Single swaps in a minibinder against an RNA 2',3'-cyclic phosphodiesterase

The target, from an unclassified Chloroflexota bacterium: MNHDDEIRAFIAIPLPKDVTEYLTQIISDLKLTFPDKSVKWVQPENIHLTLKFLGNISKSTLHFLFEKLKTENQFAPFNLTINKIGAFPSLYKPHVIWVGTSSHNTLSELAQFVEKSTSMVKNENDSKSFSPHLTIARLRPGIKKDHFDIIKQELYKRKEINSISFTINHYCVYQSILTTKGPIYTELRKYNF

The 63-residue starting binder: DILDEEEIEKFVRFMRYMADLFAEGPNSKIEYELEDDDGNSVEITFELKNGKLSSRVRRRRRR

Here is the predicted structure of the unmutated complex.
Amino acid sequence: MNHDDEIRAFIAIPLPKDVTEYLTQIISDLKLTFPDKSVKWVQPENIHLTLKFLGNISKSTLHFLFEKLKTENQFAPFNLTINKIGAFPSLYKPHVIWVGTSSHNTLSELAQFVEKSTSMVKNENDSKSFSPHLTIARLRPGIKKDHFDIIKQELYKRKEINSISFTINHYCVYQSILTTKGPIYTELRKYNF
Amino acid sequence: DILDEEEIEKFVRFMRYMADLFAEGPNSKIEYELEDDDGNSVEITFELKNGKLSSRVRRRRRR
């Protein structure tokens, strides 16, 4: 099999428009306080809750997965609340900025179902824990120490944010096409609860 | 601190799926340097070649 027969794919929960608008406001507020050109921001339309990254997979494997990913009434719609801002590796040494929530049992169960259903697609590391995160930004490489310290201070001030809740009632398989302006995501399949 | 092997593996795992959000085309590179309070550092490189992602971790100790 050659690379022309492969596509880059992932499995994720897309966000409703009101949640995307809420995140756009958070990003706008942070942009006002962060040093100029210190951070690369995720386009709000690309923000999603990834359940599993599949990488480059063959089209035949992908079609096999479409059957395995049917939930067959195992899940009912459930709510998720976004109420905090965080960073990887930590707020003390932030390099990736995310918004998130506490763990949610149903979301964790969905992630486990996806992992089990796609077990033939190997990850470099097995998922040991799942925590819901919505990535909004990364720090650019080579940022000056004083700029880094400003970002760290502003993130710490805002680690708790006004909450928004939304209903999760489906998940999708996406194709990712990488461009110089960011990824273009194409929905390949939708699985309703 | 941050240079613990398990913590680095967690960071790399999350960054591997984040690469799509930050990639600047099918041939691009994203580099991070993580430093602890003692001056030890970890360089993490995420590289896309023809749309294929690879990652590399290099450790460096300092006093």

The site lies largely on the target's strands and loops. It mixes nonpolar residues (V42, F53, F88, P89, V96, L178) with polar and basic ones (R8, K40, K93, H95, T135, R138), and the binder meets it with its first helix, two strands and nearby loops. Every structure here is modelled, and every outcome comes from a computed rating of the interface, not a measurement. Each mutant carries one binder swap and is compared with the incumbent, the best design up to that point.

1. P26G scores far below the starting design. This loop proline only grazes target L178, yet the glycine mutant has no reliable docked pose. Proline restricts the backbone and glycine frees it, so the loss probably concerns loop shape more than the contact itself.

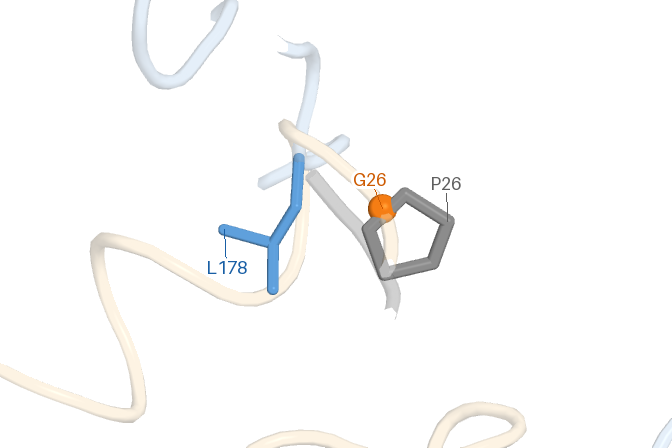
P26G laid onto the earlier pose near target L178, with the old side chain gray, the new one orange and target residues blue. Throughout, dashed lines are the polar contacts of just the one model drawn; the discussion ignores those that don't recur across predictions.

2. With Y32I, computed binding goes down. The tyrosine, on the first strand, rests against target H95 and R138, while the mutant cannot be placed with confidence. Isoleucine suits a strand, but likely lacks the broad, flat face that lies well against histidine and arginine.

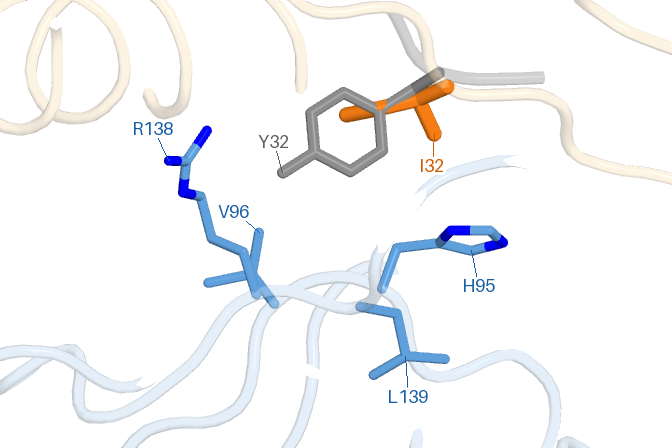
Y32I with target H95, V96, R138 and L139.

3. G51S is a better predicted binder and becomes the incumbent. Both residues hydrogen-bond to target R8 through the loop backbone. Elsewhere, binder D20 picks up target P183 and binder F11 loses target H95. Serine may steady the loop, but the contacts offer no clear explanation.

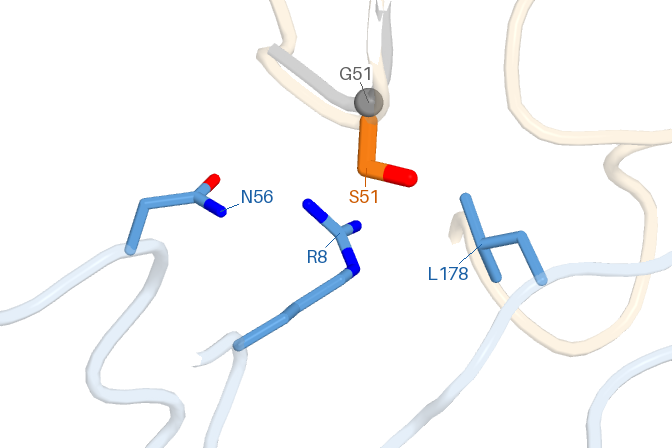
G51S beside target R8, N56 and L178.

4. L21F scores below the G51S incumbent. The helix leucine sits against target V42, N46 and T135; phenylalanine keeps the first two but trades T135 for Y185. Binder E24 gains a salt bridge to target R140, among other new contacts, while binder Y32 comes off target V96 and R138. The larger ring seems to shift how the binder sits.

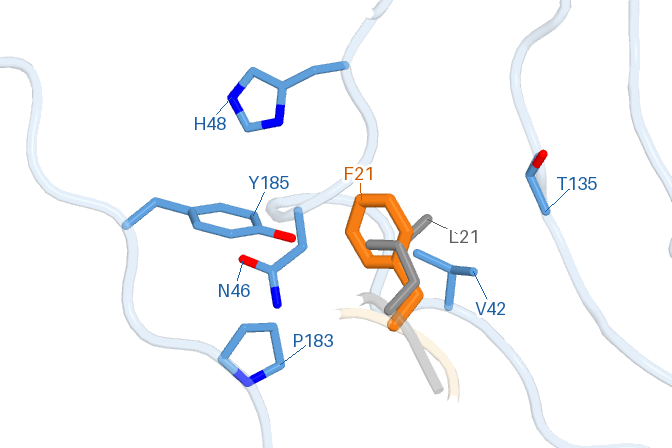
L21F among target V42, N46, H48, T135, P183 and Y185.

5. P26L sends computed binding sharply down. In the incumbent the proline leans on target L178, and leucine leaves no dependable pose. Since a greasy side chain fails just as glycine does, proline's backbone constraint is probably what counts.

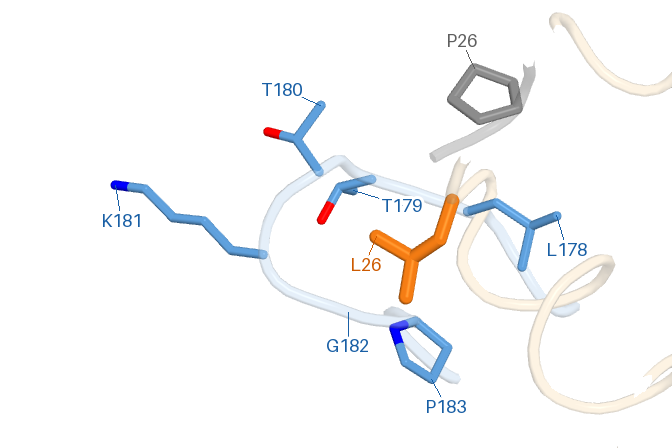
P26L laid onto the earlier pose, with target residues L178 to P183.

6. F11P is a much poorer predicted binder. The phenylalanine nestles against target F88, P89 and V96, and no trustworthy complex emerges without it. Proline removes the aromatic ring and can also kink the helix, so either could be responsible.

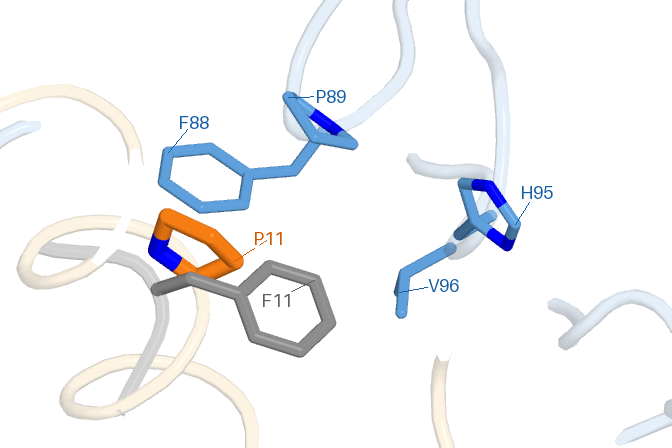
F11P laid onto the earlier pose by target F88, P89, H95 and V96.

7. For E31R, the score falls below the incumbent's. The glutamate's strand backbone hydrogen-bonds to target R138, whereas arginine merely brushes target P141, and binder Y32 loses target V96. Positive charge near R138 may push the strand away, although the lost bond belongs to the backbone.

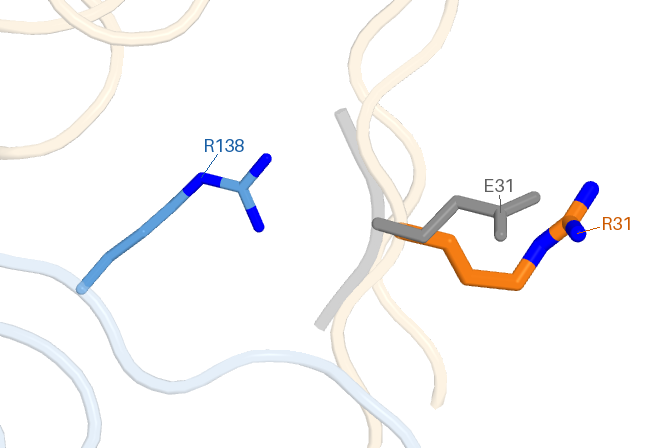
E31R next to target R138.

8. D20V scores far lower. This helix aspartate forms a salt bridge with target R8, hydrogen-bonds to S176 and touches L178 and P183. Valine's side chain can make neither polar interaction, which plausibly explains why the mutant has no convincing pose.

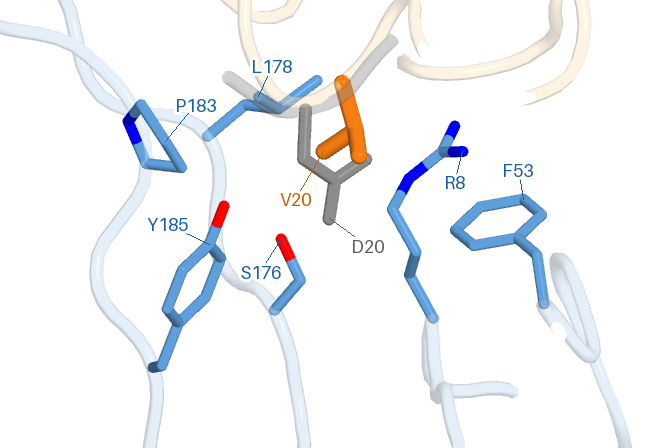
D20V with target R8, F53, S176, L178, P183 and Y185.

9. Computed binding goes down with E33Y. The backbone hydrogen bond from this strand position to target H95 gives way to a glancing contact. Binder F11 gains target H95, but binder F14 and Y32 lose target H133 and V96, respectively. The swap may disturb the strand's placement while adding little packing of its own.

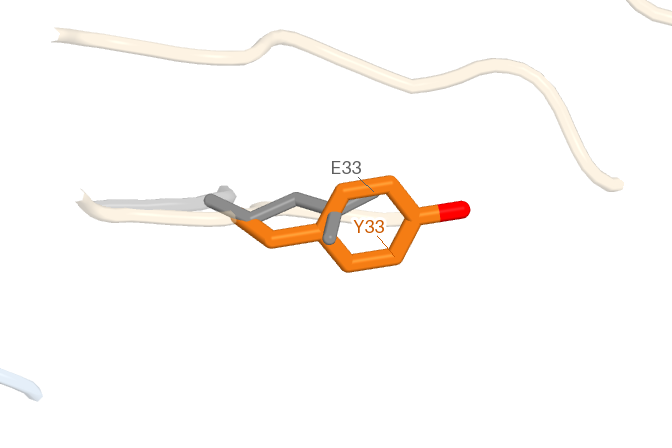
E33Y, with no target residue close enough to draw.

10. S51Y makes a far poorer predicted binder. Serine's backbone bonds to target R8, while the tyrosine mutant finds no reliable position. With glycine workable and serine better, this loop probably has room only for something small.

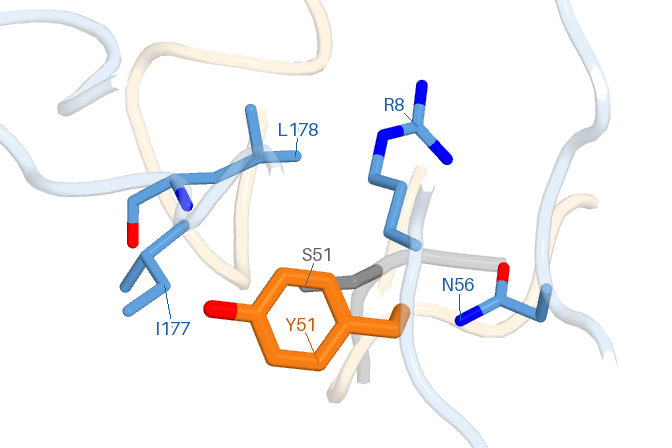
S51Y laid onto the earlier pose near target R8, N56, I177 and L178.

11. L34H lands far below the incumbent. The strand leucine covers target P89 and H95, and with histidine the docking becomes uncertain. A polar ring is likely a poor substitute for an aliphatic side chain on this patch.

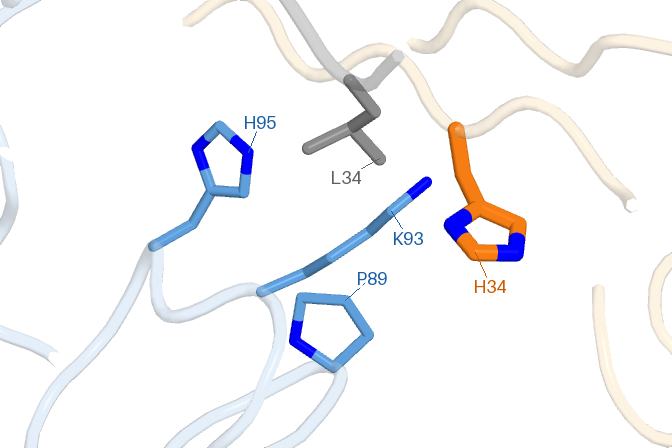
L34H with target P89, K93 and H95.

12. Under F11M, computed binding drops steeply. No credible pose remains to replace the phenylalanine's contacts with target F88, P89 and V96. Methionine is hydrophobic and comfortable in a helix, so this result, together with F11P, points to a need for the ring itself.

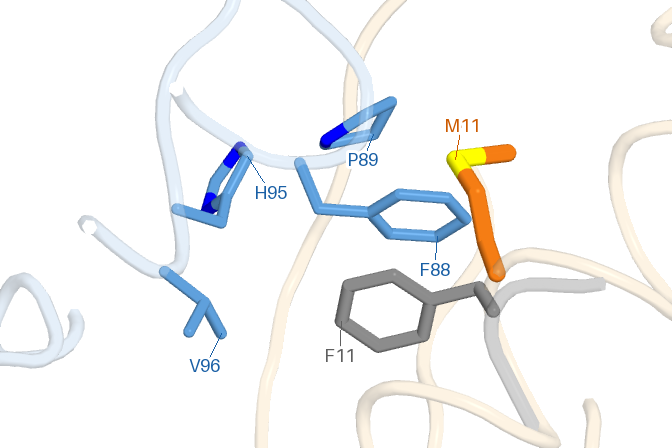
F11M laid onto the earlier pose by target F88, P89, H95 and V96.

13. F22E is a much poorer predicted binder. At the helix end, phenylalanine lies against target V42, T135, A137 and R138, and its backbone bonds to K40. The glutamate mutant cannot be docked reliably. Despite the basic neighbors, this spot apparently needs nonpolar bulk more than a complementary charge.

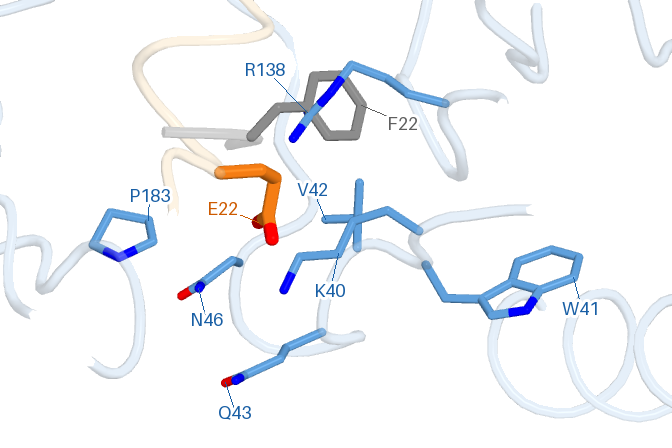
F22E among target K40, W41, V42, Q43, N46, R138 and P183.

14. L34P scores far below the incumbent, again with no secure pose in place of leucine's packing on target P89 and H95. Proline is shorter and lacks the backbone NH used in strand pairing. Like histidine, it probably fails to cover the patch, and it may distort the strand too.

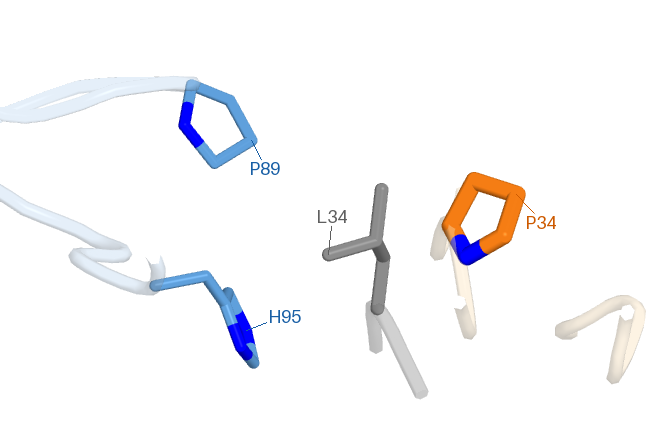
L34P laid onto the earlier pose beside target P89 and H95.

15. With Y32F, computed binding goes up, and the new incumbent is G51S+Y32F. Both rings touch target H95, V96 and R138. Binder F22, A23 and S51 add contacts with target K40, L178 and N56, respectively, while binder F14 and D20 lose target H133 and P183. Taken with Y32I, this suggests that the ring matters and the hydroxyl is unnecessary, perhaps costly to bury.

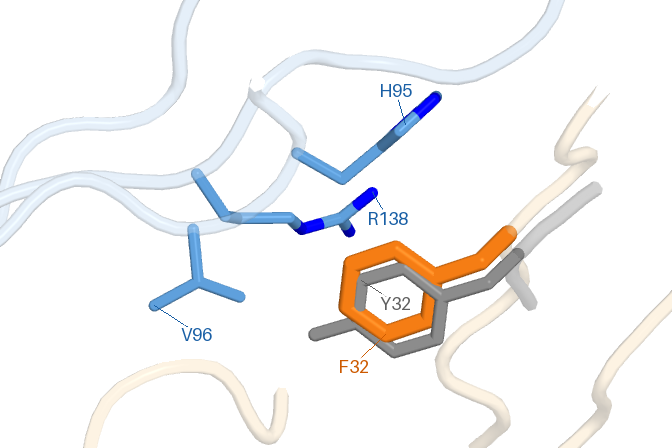
Y32F against target H95, V96 and R138.

16. F14D scores about level with the incumbent and is not kept. The helix phenylalanine touches target F88 and V96; aspartate retains only F88, and binder S51 loses its bond to target N56. Binder M18 now reaches target F88, V96 and H133, which may make up for the missing ring.

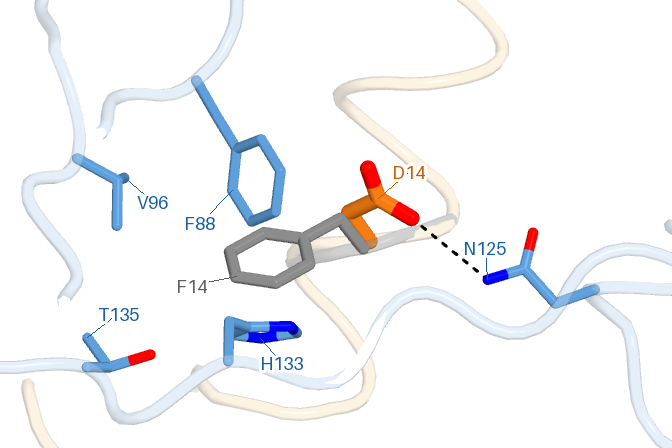
F14D with target F88, V96, N125, H133 and T135.

17. M18D scores above the incumbent and replaces it. The helix methionine packs against target T50 and T135. Aspartate gives up T50 but stays on T135, hydrogen-bonding to it and to H133. Binder F14, D20 and L21 also gain packing with target S131, R8 and H48, respectively, though the bond from binder S51 to target N56 is lost. A short carboxylate seems to satisfy polar groups that methionine leaves unpaired.

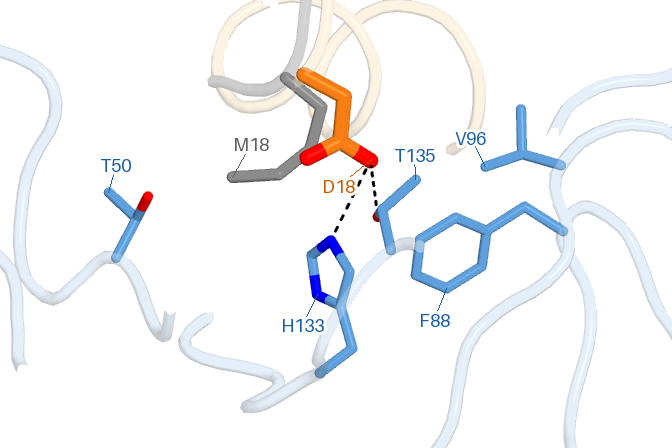
M18D with target T50, F88, V96, H133 and T135.

The best design overall is M18D+Y32F+G51S, a far better predicted binder than the start, with a confidently modelled interface.

Its sequence: DILDEEEIEKFVRFMRYDADLFAEGPNSKIEFELEDDDGNSVEITFELKNSKLSSRVRRRRRR

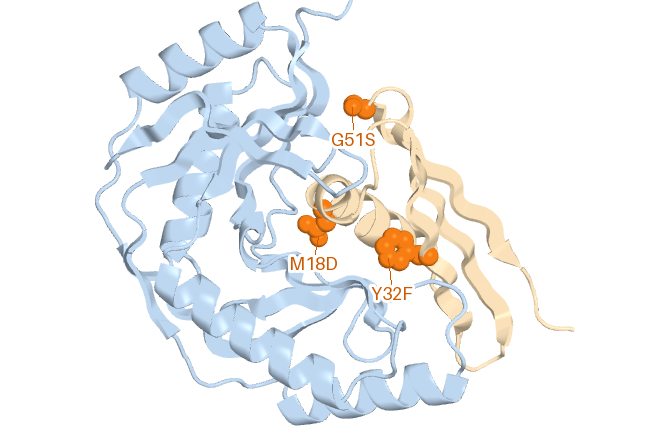
The final complex, with the target pale blue, the binder pale orange and the changed side chains as orange spheres.

So what does this target want? The predictions favor nonpolar anchors of particular shapes: phenylalanine at binder 11 and 32 and leucine at 34 around target F88, P89, H95 and V96, plus leucine at 21 and phenylalanine at 22 by target V42 and T135. They favor aspartate at binder 18, facing target H133 and T135, and at 20, facing target R8 and S176. In the loops they prefer proline at 26 and a small residue, serine, at 51. Position 14 appears more forgiving, at least with methionine at 18.

The predictions argue against removing the rings at 11, 22 or 32, adding bulk at 21 or 51, making 20 nonpolar, or putting histidine or proline at 34. They also favor keeping the glutamates at 31 and 33, where arginine and tyrosine, respectively, each cost a backbone hydrogen bond to the target.